Engineer: A phenylalanine sits on a target loop, between a lysine and a leucine, offering a binder its aromatic ring. The target is an antitoxin SocA-like Panacea domain-containing protein from Actinomycetes, and the binder is an 83-residue minibinder.

Target: MTTIFNVASYILDITGTITTMKLQKLAYYSQAYSLATTGYPLFNEDFQAWRNGPVCPELFAMHRGKFLIRKGEIVLPNTEKLNKDSLTDSQMLIVKKVCEKFAEYSGSDLSARTHREDPWKNAYDVTDGSAICVQKITKTSLKEYYSAHNLLQ

Starting binder: SEELKAALAELAELLKDDPELKRLFMDLFGVYSKDVIEYGSPGTNGMGPPLSIKEQGLALLSATREIIEYVKEVKAAKAAAAQ

Modelled complex:
């Protein structure tokens, strides 16, 4: 098991510079695909149902206020270091397949896609429309939905 | 604002000699500006309260300056590779 930071750094190695919205969604779909195909998460960090779709708050802290994020721009606090070797070859393949599937999608396209899918919808709809509605999207909901709805078809 | 207009003019000048890069950034910038206008939360991925008109302008200015910096880096890399 790795961290979302190592996965996000690997995503940027594949994609180069992308919007921070796209980074969040590629990390989300990588986790969803891992849970659907292997039964195991890539990382323990959870996503929350935000207005623009799923967001991991820990990853958000690394890119808050930025529109674009470049290869090498994920810098951990407190002298913590990224460890990209923590991904196995099969985990790298999972991330690579997701990035390839969505190579031509914008962050806004992916956001719109997540709005139509149960994991986000069910977490977001519980909240009655409060401006501070932040519900966790459980790993169980990801596994159930994306096992039944093949992300890569 | 005058600062946003100046930043957009600078970006347009930087992109004028690279139509492919111009098209890419206009597509990305269009998505980002829509996110600010519709959701009021650029770069926050929709977290937090809607932004005021002033805050939206500042967020767009910040994003535009970020894009300018990136375009300059890409141009410098292309120039170095051509030597």
């Amino acid at each position: 098991m790795t961290t979302i930071f190592n996965v996000a750094s690997y995503i940027l190695d594949i994609t180069g510079t992308i919007t921070t919205m796209k980074l969040q969604k590629l990390a989300y779909y990588s986790q969803a695909y891992s849970l659907a195909t292997t039964g195991y998460p890539l990382f323990n960090e959870d996503f929350q149902a935000w207005r623009n779709g799923p967001v991991c708050p820990e990853l958000f802290a690394m890119h808050r206020g930025k529109f674009l994020i470049r290869k090498g721009e994920i810098v951990l606090p407190n002298t913590e270091k990224l460890n990209k070797d923590s991904l196995t070859d099969s985990q790298m393949l999972i991330v690579k397949k997701v990035c390839e599937k969505f190579a031509e999608y914008s962050g806004s396209d992916l956001s719109a896609r997540t709005h139509r899918e149960d994991p986000w919808k069910n977490a977001y709809d519980v909240t009655d429309g409060s401006a501070i509605c932040v519900q966790k999207i459980t790993k169980t909901s990801l596994k159930e939905y994306y096992s039944a709805h093949n992300l890569l078809q | 604002s005058e600062e946003l207009k100046a930043a957009l003019a600078e970006l347009a000048e930087l992109l004028k000699d690279d139509p492919e890069l111009k098209r890419l950034f206009m597509d990305l910038f269009g998505v980002y500006s829509k996110d600010v206008i519709e959701y009021g939360s650029p770069g926050t991925n929709g977290m937090g309260p809607p932004l005021s008109i002033k805050e939206q302008g500042l967020a767009l200015l910040s994003a535009t300056r970020e894009i300018i910096e990136y375009v300059k880096e890409v141009k410098a890399a292309k120039a170095a590779a051509a030597q």

Analyst: Every structure and outcome here is a prediction, with no experiment behind it. Initially, binder Y32 on helix 2 and A63, E66 and I67 on helix 3 gather around that ring, target F67. The binder loop between those helices reaches target W50.

Engineer: What does G43L+N45L+M47E do in that loop?

Analyst: The modelled interaction gets stronger, making this the incumbent, the best design so far. The pose shifts. Binder L43 meets target K66 and F67, where glycine had no steady contact. Binder residue 45 leaves target W50 for M21, V55 and F60, a greasy patch suited to leucine. Binder E47 keeps methionine's contact with target W50 and adds a salt bridge to R64. No single substitution can take the credit.

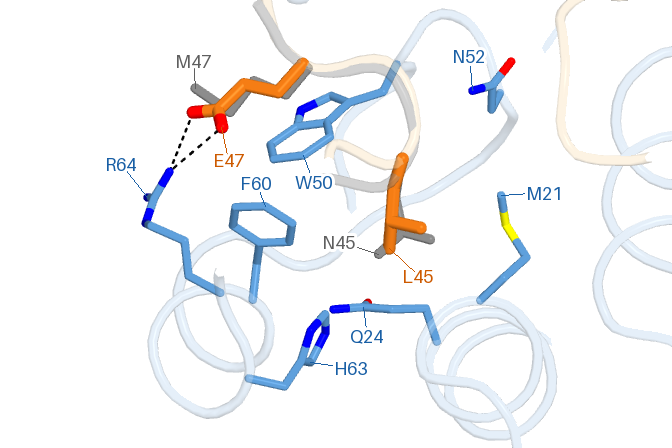
N45L and M47E near target M21, W50, F60 and R64, with old side chains gray, new ones orange and target residues blue. Dashes in these pictures mark polar contacts in a single prediction; the text counts only contacts that most of the models share.

Engineer: And Y39N, on helix 2?

Analyst: It is expected to be a stronger binder and is kept. The tyrosine had no steady contact in the incumbent, whereas asparagine rests against target N52. A small polar side chain may suit that polar neighbor, though binder P42 loses target F67.

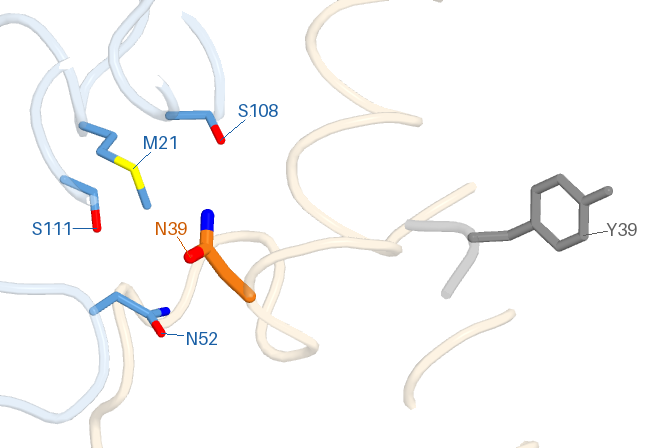
Y39N near target M21 and N52, with the old binder laid onto the new pose.

Engineer: How does N39I+L45R fare?

Analyst: The modelled interaction gets much weaker. Binder I39 only grazes target N52, and R45 abandons the greasy patch for target W50 and V134. The pose shifts, and binder S41, L43 and E47 all lose contacts. A charge probably fits that patch poorly, but either substitution could be responsible.

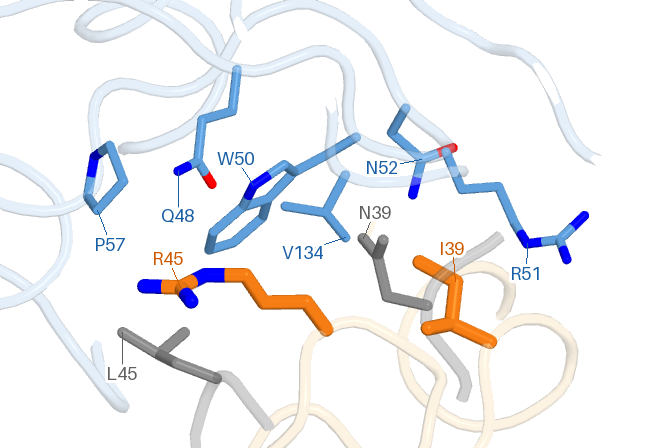
L45R and N39I near target W50, N52 and V134, with the old binder laid onto the new pose.

Engineer: What about restoring the loop's methionine with E47M?

Analyst: That design is less likely to bind, by the model. Methionine still touches target W50 but trades F60 for V134 and cannot form the salt bridge to R64. Binder S41 also loses its hydrogen bond to target R51. Glutamate's charge seems useful here.

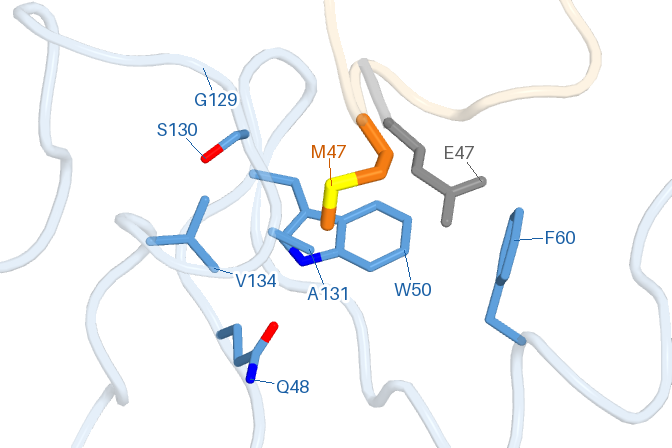
E47M near target W50, F60 and V134.

Engineer: What happens with L45I?

Analyst: It is expected to be a much weaker binder. Isoleucine retains target M21, V55 and F60 and adds T20 and H63, so the contacts don't explain the drop. Branching close to the backbone may strain the binder loop.

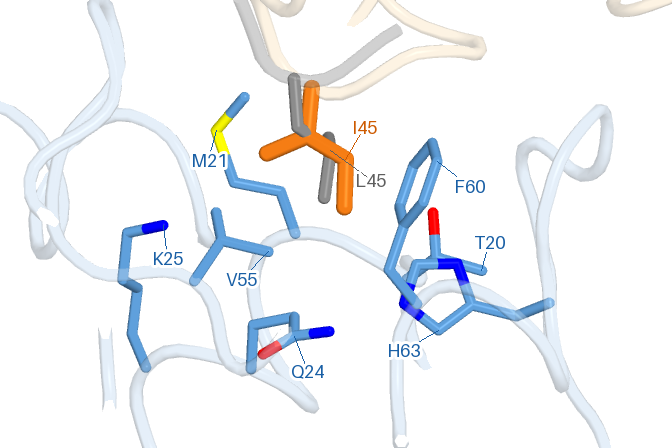
L45I near target T20, M21, V55, F60 and H63.

Engineer: And Y32W+L45M+E69M, spanning helix 2, the loop and helix 3?

Analyst: The modelled interaction weakens sharply. Binder W32 stays on target F67, M45 spreads beyond leucine's patch to target T20, Q24, W50 and H63, and M69 skims target R70 as glutamate did. Elsewhere some contacts form, but binder K34 loses its salt bridge to target D109 and binder E73 no longer rests against target R70. The larger side chains may fit badly, though the cause isn't isolated.

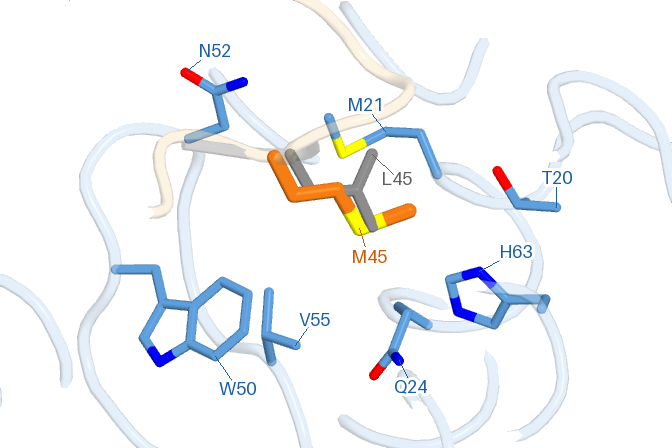
L45M near target T20, M21, Q24, W50, V55 and H63.

Engineer: What does S41G do in the loop?

Analyst: By the model, it is far less likely to bind. Serine's hydrogen bond to target R51 disappears, and glycine only brushes target N52. Binder N39 picks up R51 instead, but the salt bridge from binder K34 goes. Glycine may leave the loop too flexible.

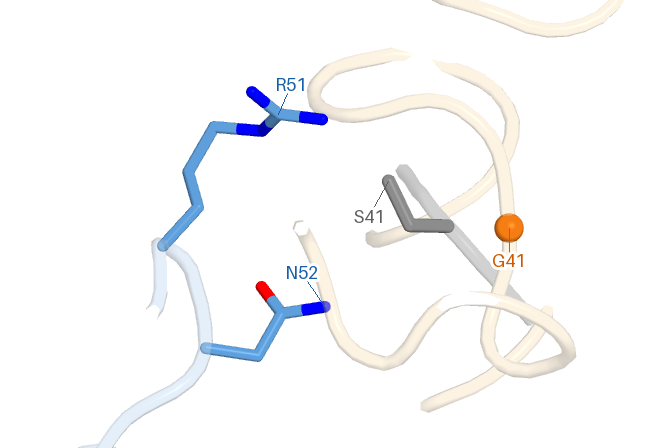
S41G near target R51 and N52.

Engineer: And Y32M, on helix 2?

Analyst: This is expected to be a stronger binder and becomes the incumbent. Methionine touches target F67 as tyrosine did, while binder P42 gains F67 and L43 gains target K66. A flexible hydrophobic chain may let the loop settle closer. Binder S41 loses its bond to target R51 here too, so that bond alone probably doesn't explain the glycine result.

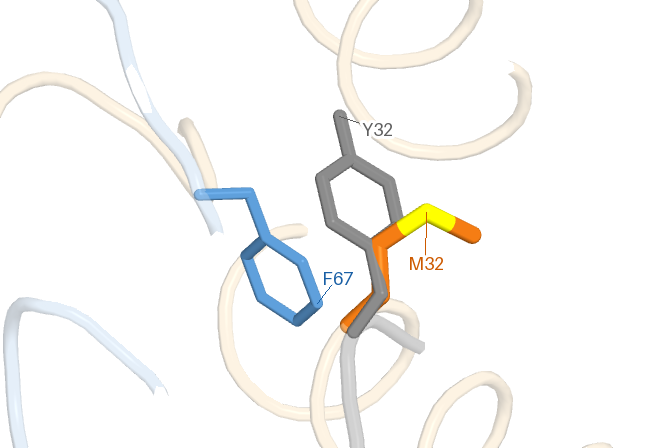
Y32M beside target F67.

Engineer: Along the same helix, how does K34R+D35N do?

Analyst: The modelled interaction gets weaker. Binder R34 stays against target S108 but lacks lysine's salt bridge to D109, and binder N35 loses aspartate's hydrogen bond to S108. Binder L28 also leaves target L68. Similar side chains evidently need not preserve polar geometry.

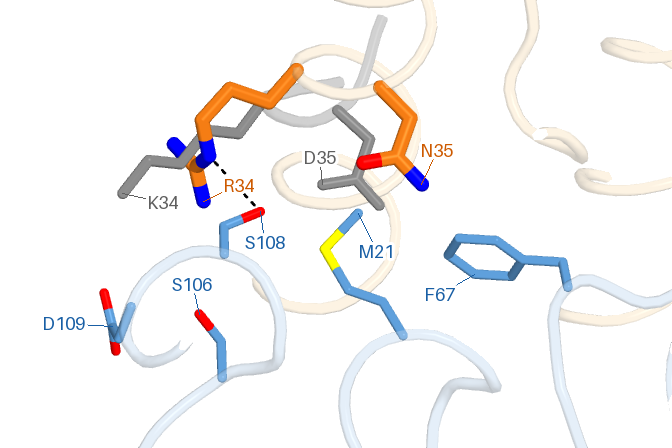
K34R and D35N near target S108 and D109.

Engineer: And V31S, also on helix 2?

Analyst: Predicted binding is about unchanged, and the incumbent stays. Valine lay against target F67, while serine only skims it, along with target T19 and S108. That hydrophobic contact seems dispensable.

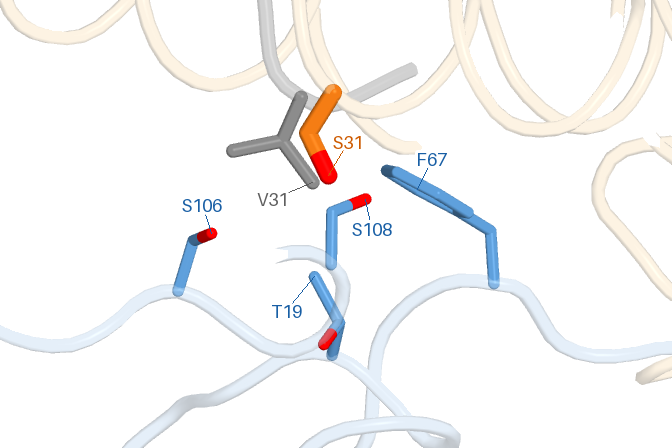
V31S near target T19, F67 and S108.

Engineer: What about L28P+L45E+E66Q?

Analyst: It is expected to be a far weaker binder. Binder P28 loses leucine's contact with target L68, and proline may disrupt helix 2. Binder E45 gains a salt bridge to target K25 and a bond to the M21 backbone, but puts a charge in the greasy patch. On helix 3, binder Q66 bonds to the backbone of target G65 and F67, rather than F67 and L68. Any of these could hurt.

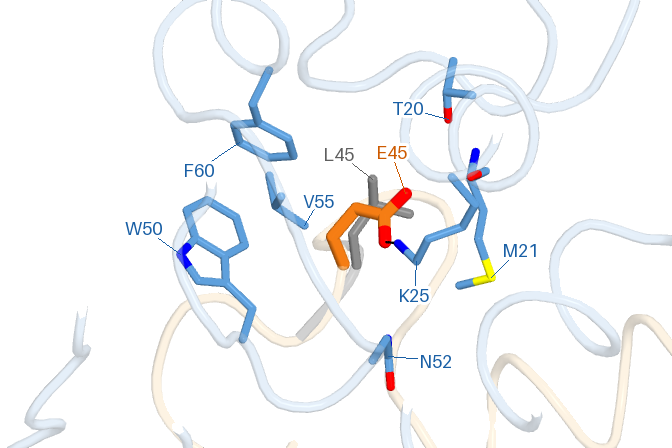
L45E near target M21, K25, V55 and F60.

Engineer: And L11A+T44W, in helix 1 and the loop?

Analyst: The design is more likely to bind, by the model, and takes over as the incumbent. Binder residue 11 has no steady target contact either way. Threonine only grazed target W50 and F60, whereas binder W44 lies across target G65, K66 and F67, with a backbone-to-backbone hydrogen bond to G65. The pose shifts: binder L43 reaches target M21 and N52, S41 bonds to N52 through backbone, and K34 loses its target contacts. The broad tryptophan ring is the likelier cause, though it isn't tested alone.

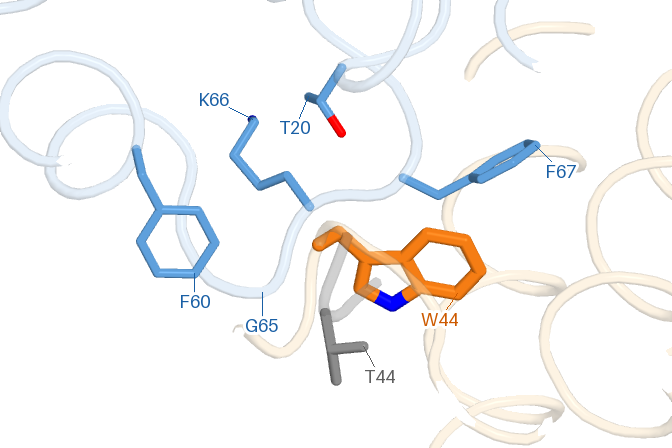
T44W near target G65, K66 and F67.

Engineer: How does L45N+E66W+Y70N fare?

Analyst: It is much less likely to bind, by the model, which cannot place it reliably. In the incumbent, binder L45 now only brushes target F60 and G65, but binder E66 bonds to the backbone of target F67 and L68, and binder Y70 covers target T17 and L68. Losing those helix 3 anchors is a plausible explanation.

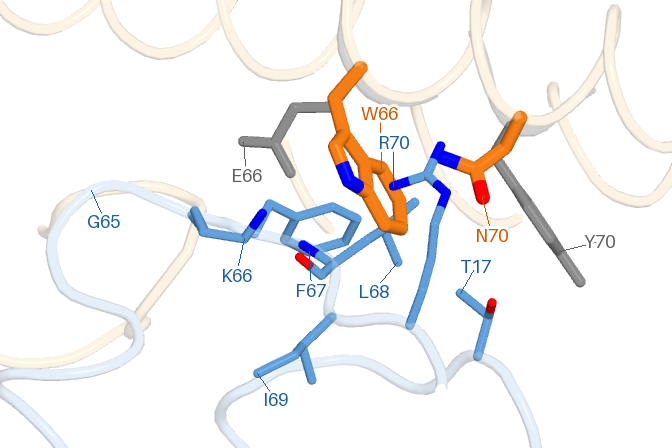
E66W and Y70N near target T17, F67 and L68, with the variant laid onto the earlier design's pose.

Engineer: And P42H+G46V+E66W?

Analyst: Again it is expected to be a far weaker binder, with no dependable placement. Binder P42 only grazed target N52, and G46 target W50 and F60, though both may shape the loop. Tryptophan cannot accept backbone hydrogen bonds as binder E66 does, making that shared substitution a suspect without proving it.

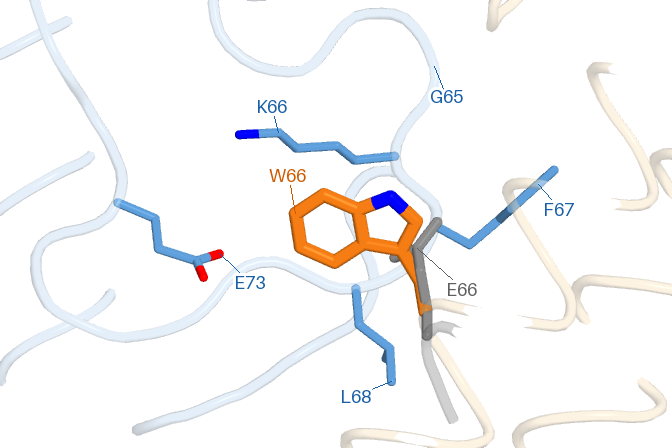
E66W near target K66, F67 and L68.

Engineer: What does M32F do on helix 2?

Analyst: The modelled interaction gets far weaker. Phenylalanine still touches target F67, while binder V31 loses it and binder K34 and D35 gain target S108 and M21, respectively. Those changes explain little. Since methionine also beats tyrosine here, a rigid ring may fit awkwardly.

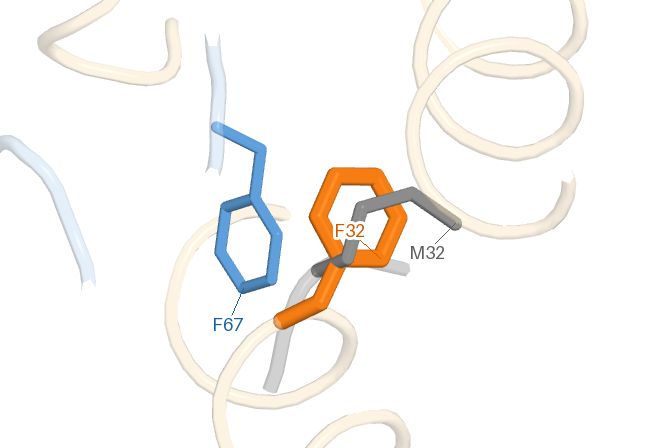
M32F beside target F67.

Engineer: And M32E+G46W?

Analyst: It is much less likely to bind, by the model. Binder E32 has no steady contact with target F67, and W46 just skims target N52. The pose shifts, gaining bonds from binder D27 to target G107 and S108, but binder L28, V31 and S41 lose contacts. Charge beside the ring or bulk in the loop could each be responsible.

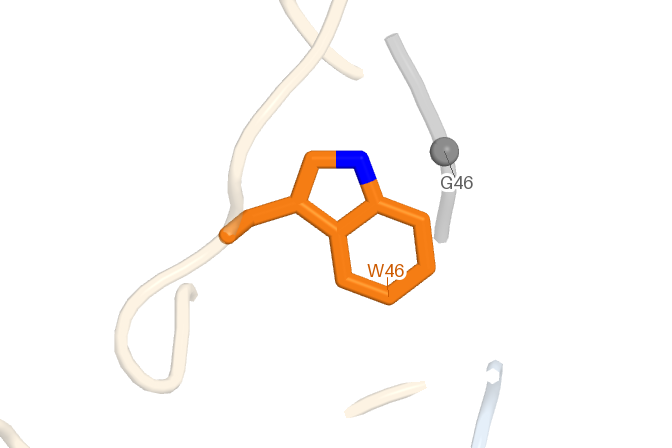
G46W, with the old binder laid onto the new pose and no target residue close enough to draw.

Engineer: Which design is best overall?

Analyst: The one carrying L11A+Y32M+Y39N+G43L+T44W+N45L+M47E. It is expected to be a much stronger binder than the start, and its predicted interface is confident.

Final binder: SEELKAALAEAAELLKDDPELKRLFMDLFGVMSKDVIENGSPLWLGEGPPLSIKEQGLALLSATREIIEYVKEVKAAKAAAAQ

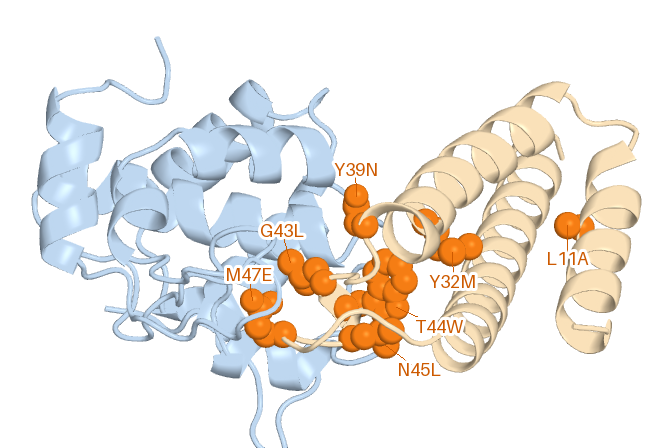
The whole final complex, with the target pale blue, the binder pale orange and side chains that differ from the start as orange spheres.

Engineer: So what does this target want from a binder?

Analyst: The predictions favor surrounding target F67 with binder L28, V31, M32, W44, A63 and I67. Position 32 does best with flexible methionine, while 31 tolerates serine. On helix 3, they favor glutamate at 66 for the target backbone, tyrosine at 70 over target T17 and L68, and glutamate at 73 paired with target R70, though none is tested alone.

Around the binder loop, they favor asparagine at 39, serine at 41, leucine at 43 against target M21, N52 and V55, and glutamate at 47, finally beside target W50, R51 and I132. Leucine at 45 outperforms every replacement tried, although it ends with little contact.

They disfavor aromatic rings at binder position 32, glycine at 41 and isoleucine at 45. Less certainly, they argue against charge at 32 or 45, bulk at 46 or 66, and proline in helix 2. Extra contacts alone do not make a better predicted binder.